Designing a minibinder against the biotin carboxyl carrier protein

The most distinctive residue of this site is a lysine, flanked by a methionine and a leucine. It is the residue that carries biotin in our target, the bacterial biotin carboxyl carrier protein of acetyl-CoA carboxylase. The structures and the changes in binding described here were all computed, and none was checked by measurement.

The target sequence: MDFKDLKRLVDLVEKANVSHVSIDENGTKIEIKKEFSSSSQSVVIPQQQFSQFQQAAPVAPQGNTQAPDSSENPEKAKKDDNVIEFKSQMVGTFYTSSSPESPPFVKVGDSVESGKTLCVIEAMKLFNEIECDCSGVIEEICVKNEQAVEFGQTLFLIRKA

The starting design, a helical minibinder of 90 residues: SHFILYNLEKIYEKAERLKELVPDEEDTIEQMLRYLRHLMQNLDNRKHIKKILRIMEKSLRQMMRENDFSEEIIKLIREIIRIIREVINN

This is the structural model for those sequences.
Amino acid sequence: MDFKDLKRLVDLVEKANVSHVSIDENGTKIEIKKEFSSSSQSVVIPQQQFSQFQQAAPVAPQGNTQAPDSSENPEKAKKDDNVIEFKSQMVGTFYTSSSPESPPFVKVGDSVESGKTLCVIEAMKLFNEIECDCSGVIEEICVKNEQAVEFGQTLFLIRKA
Amino acid sequence: SHFILYNLEKIYEKAERLKELVPDEEDTIEQMLRYLRHLMQNLDNRKHIKKILRIMEKSLRQMMRENDFSEEIIKLIREIIRIIREVINN
């Protein structure tokens, strides 16, 4: 990674409305963060709180033991391999049907196959049909009609056959 | 990845200029800028980048058809589209 590329990335992060960027390329990890605070931070006082915090995990199991991590399983949801989170690759407005008068493309309990239209996301003034990429049964529709959705937001839970 | 980032930055800068010149399309262009920021954070997924850029190109072409833009604005939009196509085709 060149210095010019790093400079462009830093300049972009500074201009962009993001607070954190992380890149891992060829074993080189680069992380850029913006401080959120209101700026006048040169005077940081709460050292005392800082010391207190180190005494224990913030929970009542004071020093009991267990290194705090013994039971710490950063386990995410216990979902098994048969449930797929179908996530949005777009930002915009979610619609369940092609028009207000049309029935929804899918409902909870429907079987779907690869290529089946699940919803429409309106972005950049275009209506973009979102097709399923797997086969299964719609277990849940996680967003409502006309809801704004973000990149990576789960739209459907699909139980794989 | 350096090729894609460089060209996404060029598109971003030109889209910022476009936003200033066409206030009636500000919301659409701001959404394009948001997509570009996302793509710059996710340079690994070339398929996704190309998909989004194709949608962006369609949106820009529709914008030119729906508006009576000056030659200067049309030229800026066509330059953005040219850079988009360079990324899509490479």
């Amino acid at each position: 990674m060149d210095f010019k590329d790093l400079k462009r990335l830093v300049d972009l992060v500074e201009k962009a409305n993001v607070s954190h960027v992380s890149i891992d390329e060829n074993g080189t990890k680069i992380e850029i963060k913006k401080e959120f605070s209101s700026s006048s931070q040169s005077v940081v006082i709460p050292q005392q709180q800082f010391s207190q915090f180190q005494q224990a995990a913030p929970v009542a199991p004071q020093g009991n033991t267990q290194a705090p991590d013994s039971s710490e399983n950063p386990e995410k949801a216990k979902k098994d391999d048969n449930v797929i989170e179908f996530k949005s690759q777009m930002v915009g407005t979610f619609y369940t049907s092609s028009s207000p008068e049309s029935p929804p493309f899918v409902k909870v309990g429907d079987s779907v196959e690869s290529g089946k239209t699940l919803c429409v996301i309106e972005a950049m003034k275009l209506f973009n049909e979102i097709e399923c990429d797997c086969s299964g049964v719609i277990e849940e529709i996680c967003v409502k009609n006309e809801q704004a959705v973000e990149f990576g937001q789960t739209l459907f839970l699909i139980r794989k056959a | 990845s350096h090729f894609i980032l460089y060209n996404l930055e060029k598109i971003y800068e030109k889209a910022e200029r476009l936003k200033e010149l066409v206030p009636d399309e500000e919301d659409t262009i701001e959404q394009m800028l948001r997509y570009l920021r996302h793509l710059m954070q996710n340079l690994d997924n070339r398929k996704h980048i190309k998909k989004i850029l194709r949608i962006m190109e369609k949106s820009l072409r529709q914008m030119m058809r729906e508006n009576d833009f000056s030659e200067e604005i049309i030229k800026l939009i066509r330059e953005i589209i040219r850079i988009i196509r360079e990324v899509i085709n490479n």

That lysine is the target's Lys125, and it sat in a loop with Met124. Nearby lay Ala123 and Leu126, a second loop running from Gln89 through Met90 to Val91, and the pair Glu150 and Phe151. The binder met this surface mainly with its second and third helices. Each variant was compared with the parent, meaning the best design up to that point.

1. We began with Gln31 to Asp, in the binder's second helix, and the variant scored far below the parent. The glutamine had hydrogen bonded to the backbone of the target's Val91 and Met124 while resting against Ala123 and Met124. Aspartate held on to Met124 alone, and the pose moved. It was probably too short to fill the space between the two loops.

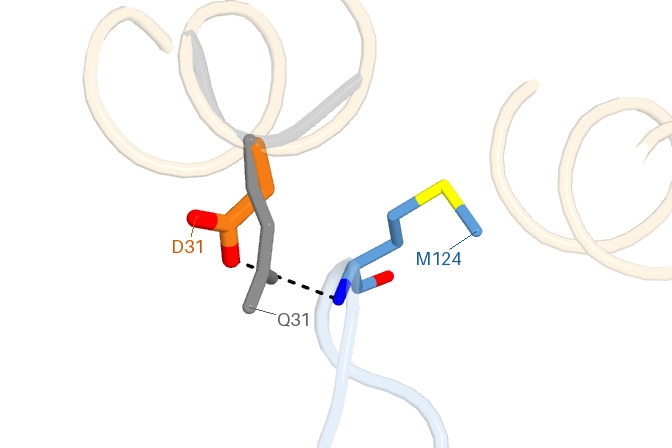
Gln31 to Asp beside the target's Met124, with the old side chain in gray, the new one in orange and target residues in blue. Each close-up shows one of several predicted models, with close polar atoms joined by dashes; the text counts only contacts that most of the models share.

2. Tyr35 to Ser, together with Lys58 to Arg, gave a poorer predicted binder. In the second helix, the tyrosine had covered the target's Met90, Val91, Ala123, Met124 and Phe151 and hydrogen bonded to the Val91 backbone. Serine reached only Phe151. In the third helix, Arg58 merely grazed Leu126, where the lysine had packed. The binder shifted, and its Gln31 lost much of its hold. Removing the ring seemed the likelier cause, though the swaps were not tested apart.

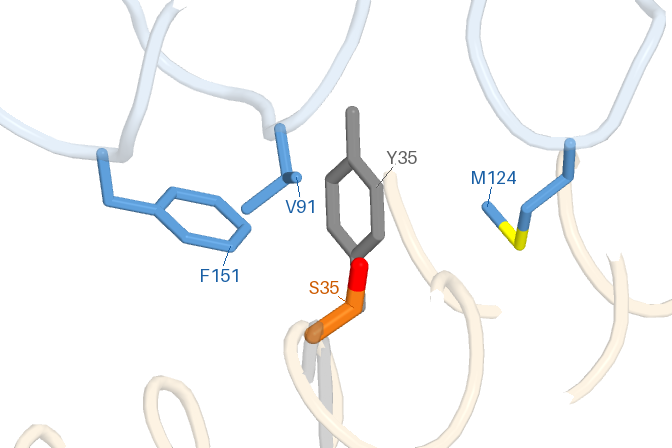
Tyr35 to Ser, shown with the target's Val91, Met124 and Phe151.

3. With Tyr6 to Phe and Lys58 to Pro, the design scored far below the parent. Position 6, in the first helix, had no lasting contact with the target in either form, and Pro58 still lay against the target's Leu126. The contacts therefore explained little. Proline lacks the backbone NH that a helix needs, so a distorted third helix may have been behind the altered pose.

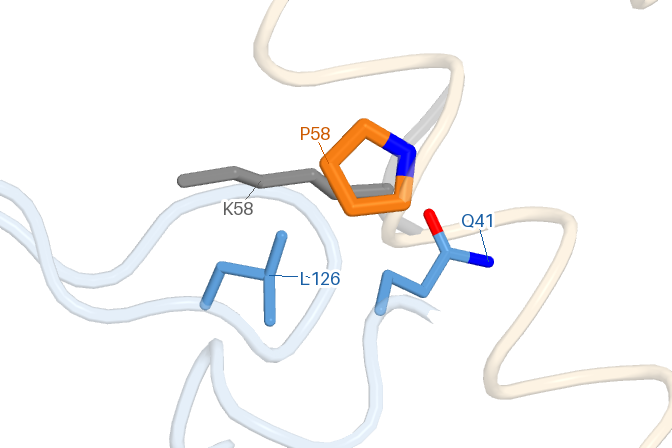
Lys58 to Pro, with the target's Gln41 and Leu126.

4. His48 to Leu, early in the third helix, made a better predicted binder. Both side chains leaned on the target's Gln89, so the gain did not come from a new partner. Leucine may have fitted the nonpolar part of that glutamine more snugly, and it also favors a helix more than histidine does. This variant became the parent.

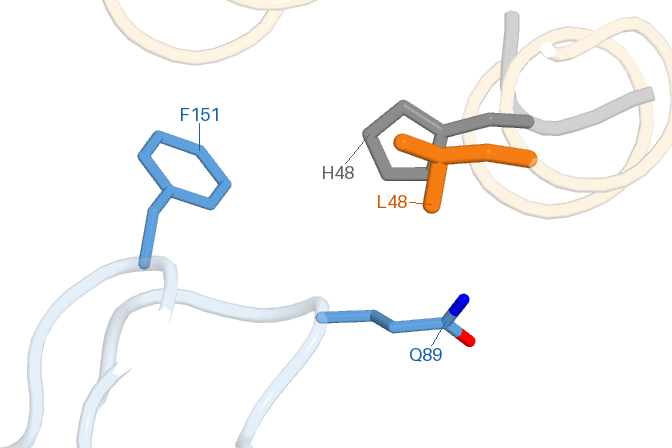
His48 to Leu near the target's Gln89 and Phe151.

5. Next came Tyr35 to Trp with Gln62 to Glu, a much poorer predicted binder. Tryptophan still covered the target's Met90, Val91, Ala123 and Met124, but it gave up Phe151 and the hydrogen bond to the Val91 backbone. In the third helix, Glu62 lost the glutamine's faint touch on Lys125 and Leu126. The binder's Lys51 picked up Met90, while its Ser59 stopped packing against Met124. Extra bulk apparently could not replace a well-placed hydrogen bond, although either swap may have contributed.

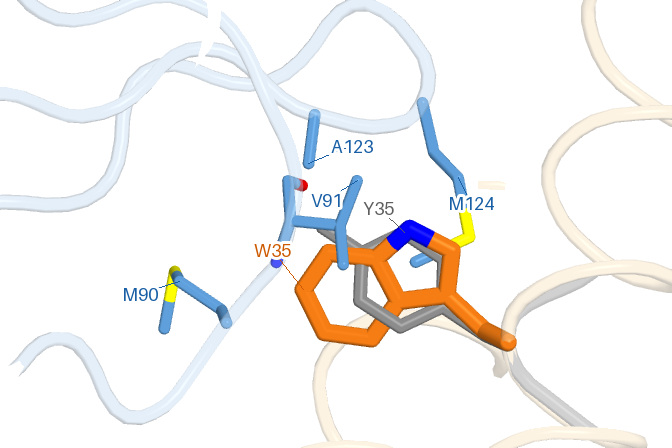
Tyr35 to Trp, with the target's Met90, Val91, Ala123 and Met124.

6. Tyr35 to His and Gln62 to Met together scored above the parent. The smaller ring no longer packed on the target's Ala123 or Met124, yet it kept Met90, Val91, Phe151 and the backbone hydrogen bond that serine and tryptophan had both lost. Met62 settled against Lys125 and Leu126, plausibly because a flexible, nonpolar chain suits a leucine and the hydrocarbon stem of a lysine. As the pose adjusted, the binder's Ile55 traded Met90 for Leu126. The credit could not be divided, and both swaps were carried forward.

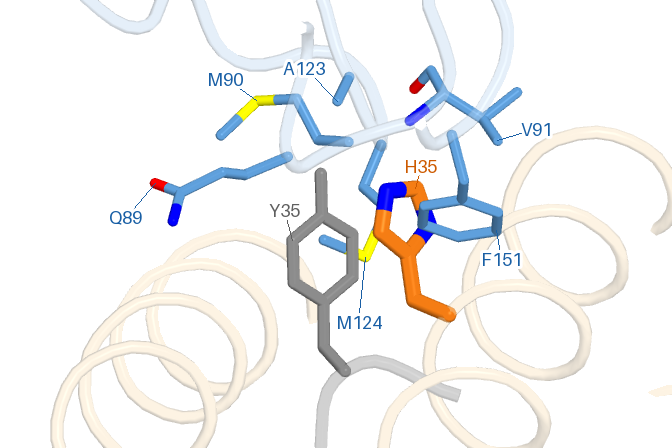
Tyr35 to His among the target's Gln89, Met90, Val91, Ala123, Met124 and Phe151.

7. A better predicted binder came from His2 to Ser with His38 to Ile. Position 2 stayed clear of the target. Ile38, in the second helix, packed against the target's Phe151 as the histidine had, but offered it a wholly nonpolar surface. In the new pose the binder's Asn42 and Leu48 also reached Phe151, His35 left it, and Ile55 returned from Leu126 to Met90. Better enclosure of the phenylalanine was a reasonable explanation, though neither swap was tried alone. The pair joined the parent.

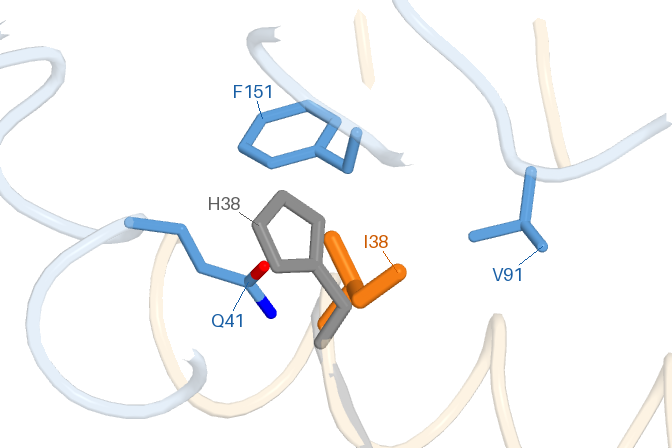
His38 to Ile, with the target's Gln41, Val91 and Phe151.

8. The binder's Gln41 to Leu scored about level with the parent and was not kept. The glutamine, late in the second helix, had only brushed the target's Ser38, and the leucine found no steady partner. The pose moved, but there had been little to lose at this position.

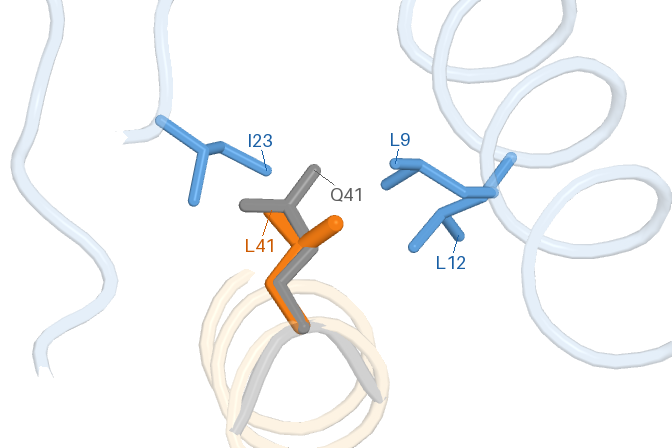
The binder's Gln41 to Leu, with the target's Leu9, Leu12 and Ile23.

9. Arg34 to His, paired with Ile55 to Tyr, scored far below the parent. His34, in the second helix, stayed on the target's Val91 but lacked the arginine's salt bridge to Glu150. In the third helix, Ile55 had nestled against Met90, Met124 and Asn128, and tyrosine exchanged Met124 for Leu126. The binder shifted, and its His35 came off Met90. A large ring may have been too much for the space between the methionines, though this variant could not separate the two swaps.

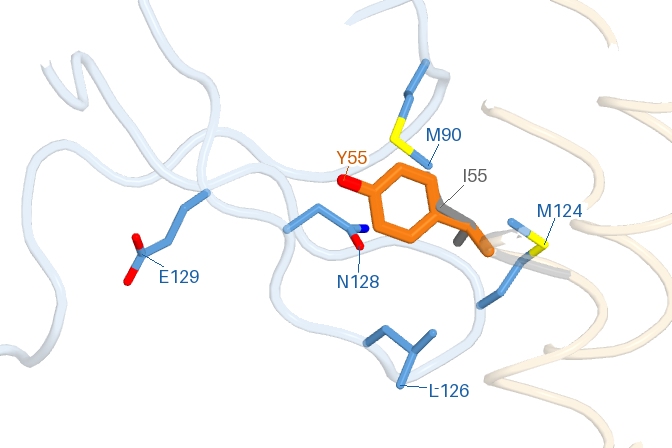
Ile55 to Tyr, with the target's Met90, Met124, Leu126, Asn128 and Glu129.

10. Arg34 to Lys left predicted binding essentially unchanged, so the parent stayed. Lysine, also long and positively charged, reproduced both the packing on the target's Val91 and the salt bridge to Glu150.

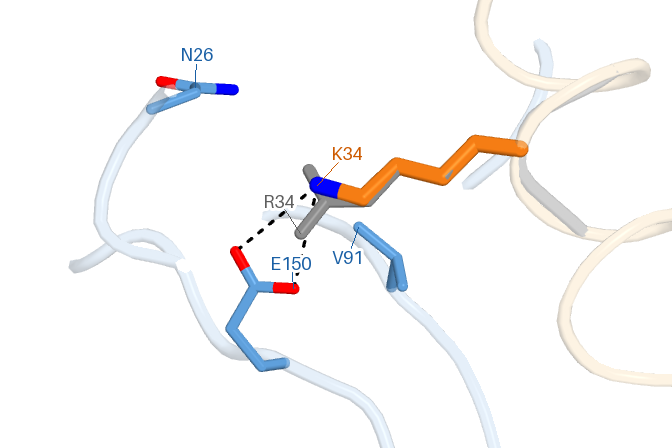
Arg34 to Lys, with the target's Asn26, Val91 and Glu150.

11. On its own, Ile55 to Ala produced a poorer predicted binder. Where isoleucine had packed against the target's Met90, Met124 and Asn128, alanine made only glancing contact. The pose changed, and the binder's His35 again lost Met90. This suggested that position 55 needed enough nonpolar bulk to fill the gap and steady its neighbors.

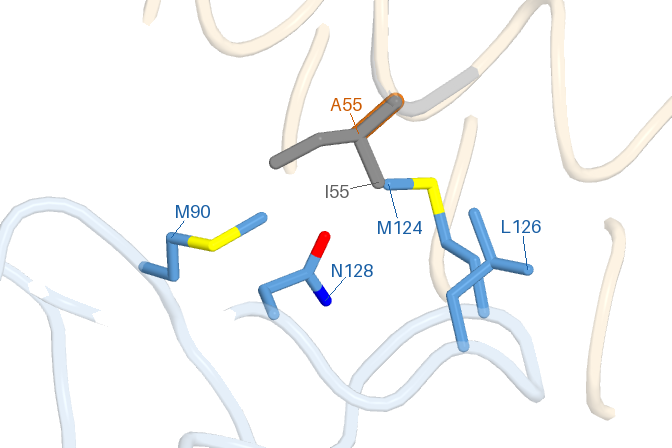
Ile55 to Ala, with the target's Met90, Met124, Leu126 and Asn128.

12. Lys19 to Met with Glu25 to Ala scored much the same as the parent, and neither was retained. Position 19, in the first helix, had no steady target contact. Ala25, in the following loop, gave up the glutamate's salt bridge to the target's Lys125, and the pose shifted. An exposed ion pair competes with water, which may be why its loss cost so little.

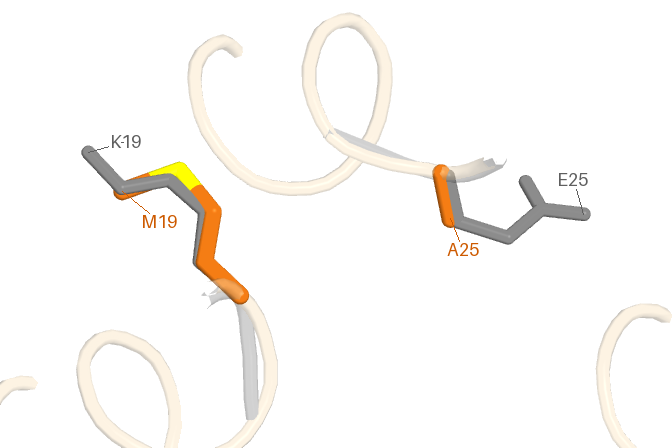
Glu25 to Ala and Lys19 to Met, with no target residue near enough to be drawn.

13. Glu26 to Leu and Arg34 to Ala gave neither a better nor a poorer predicted binder, and the parent stood. Position 26, at the start of the second helix, remained off the target. Ala34 lost both the target's Val91 and the salt bridge to Glu150, with some movement of the pose. The arginine thus looked dispensable, which pointed to Tyr55 as the likelier problem in variant 9.

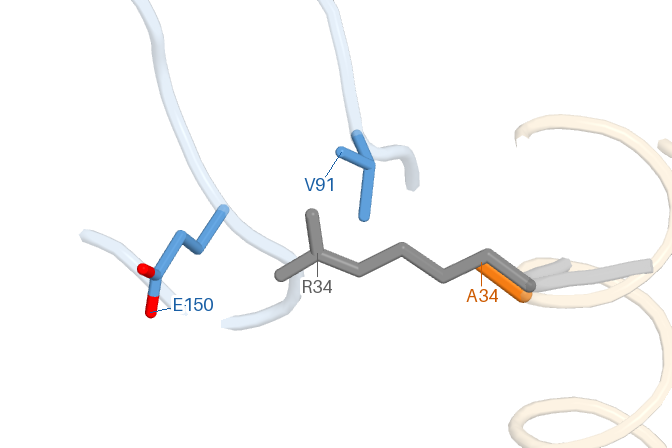
Arg34 to Ala, with the target's Val91 and Glu150.

14. Gln31 to Glu, along with Arg37 to Asn, scored on a par with the parent and was set aside. Glutamate lost the hydrogen bond to the target's Val91 but kept the one to Met124, as well as the packing on Ala123 and Met124. Asn37, also in the second helix, dropped a salt bridge to the target's Glu14, and the binder's Ile55 gained Leu126. Since glutamate carries the same charge as aspartate, the loss in variant 1 seemed more a matter of length than of charge.

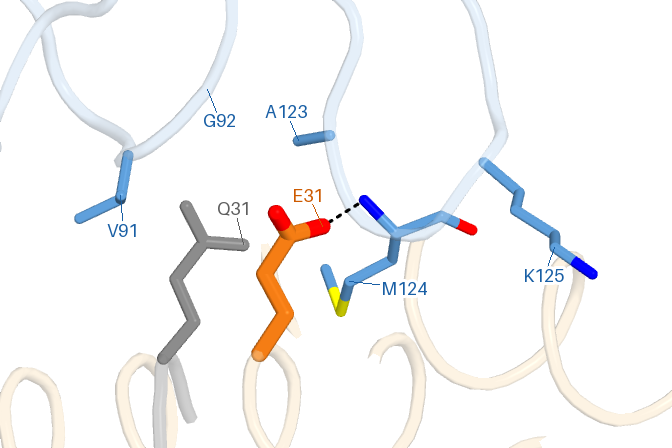
Gln31 to Glu, with the target's Val91, Gly92, Ala123, Met124 and Lys125.

15. Ile38 to Leu scored below the parent. Leucine still met the target's Phe151, and the binder's Ile55 even added a contact with Leu126, so the contacts did not account for the drop. Isoleucine branches closer to the backbone, and that shape may simply have fitted the ring better.

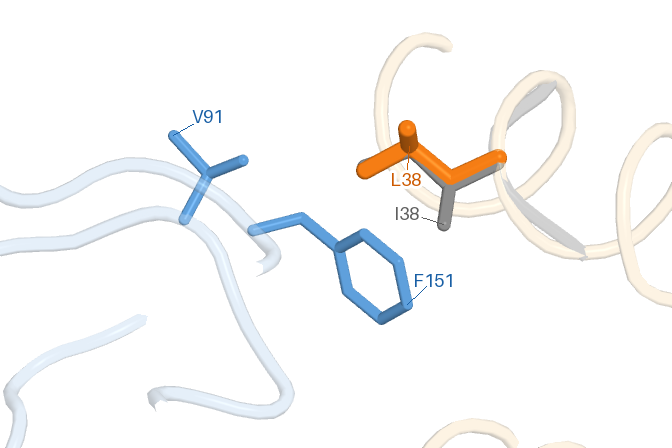
Ile38 to Leu, with the target's Val91 and Phe151.

16. Predicted binding held steady with Lys19 to Ile, which was not adopted. Like lysine and methionine before it, isoleucine at this first-helix position made no lasting contact with the target.

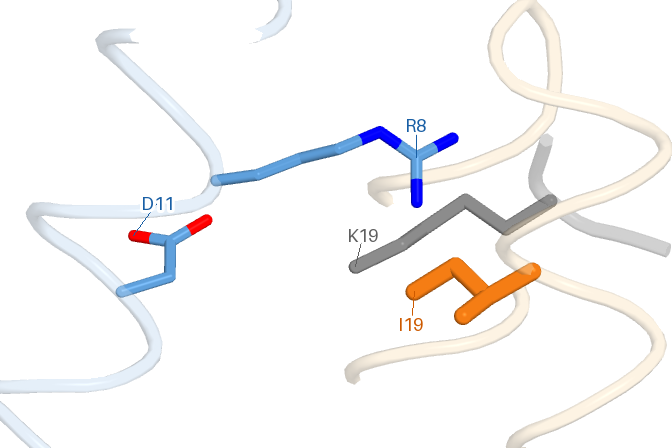
Lys19 to Ile, with the target's Arg8 and Asp11.

17. The variant with Asp27 to Asn and Arg34 to Glu scored about even with the parent, which again remained. Position 27, early in the second helix, had no steady partner before or after. Glu34 kept the packing on the target's Val91 but could not form the salt bridge to Glu150. Even a reversal of charge was tolerated here, further suggesting that the bridge contributed little.

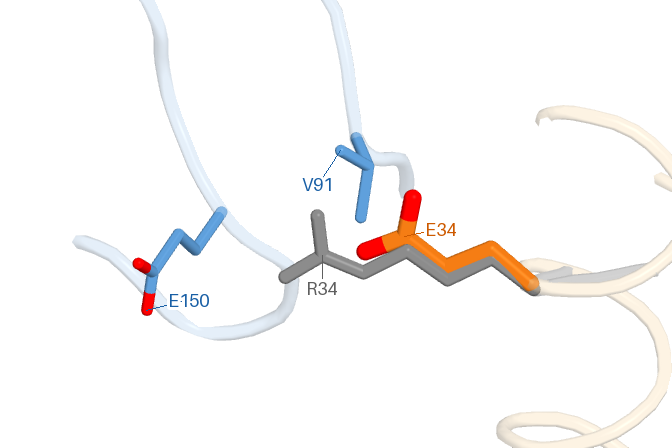
Arg34 to Glu, with the target's Val91 and Glu150.

18. Gln31 to Phe with Ile55 to Val yielded a far poorer predicted binder. Phenylalanine touched only the target's Val91, losing both backbone hydrogen bonds and the packing on Ala123 and Met124. The shorter Val55 kept Met124 and Asn128 but no longer reached Met90, and the pose shifted. Both positions had been sensitive to single swaps, so each may have shared in the loss.

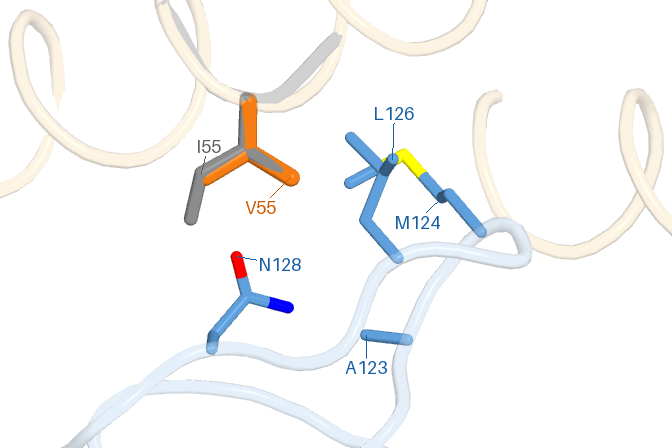
Ile55 to Val, with the target's Ala123, Met124, Leu126 and Asn128.

The best design overall was variant 7, which carried His2 to Ser, Tyr35 to His, His38 to Ile, His48 to Leu and Gln62 to Met. It scored far above the starting design, and its interface was modelled with confidence.

Its sequence: SSFILYNLEKIYEKAERLKELVPDEEDTIEQMLRHLRILMQNLDNRKLIKKILRIMEKSLRMMMRENDFSEEIIKLIREIIRIIREVINN

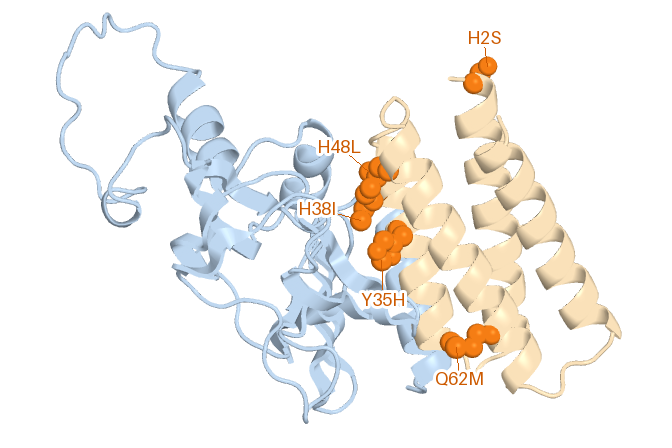
The final complex, with the target in pale blue, the binder in pale orange and the side chains that differ from the start as orange spheres.

So what did this target want? The predictions favored a binder that closed around the target's Met124, using Thr28, Gln31, Met32 and His35 from the second helix and Ile55, Met56 and Ser59 from the third. At binder position 31 they favored glutamine, or glutamate, long enough to rest on Ala123 and hydrogen bond to the Met124 backbone. At 35 they favored a ring that could hydrogen bond to the Val91 backbone, as histidine and tyrosine did. At 55 isoleucine did best, spanning the target's two methionines. Around the rim, nonpolar side chains were preferred: Ile38 on Phe151, Leu48 on Gln89 and Phe151, and probably Met62 on Lys125 and Leu126.

The salt bridges to the target's Lys125, Glu150 and Glu14 each appeared expendable. The predictions argued against aspartate at binder position 31, alanine at 55 and leucine at 38. With less certainty, because these swaps came in pairs, they also argued against phenylalanine at 31, serine or tryptophan at 35, tyrosine or valine at 55, and proline within the third helix.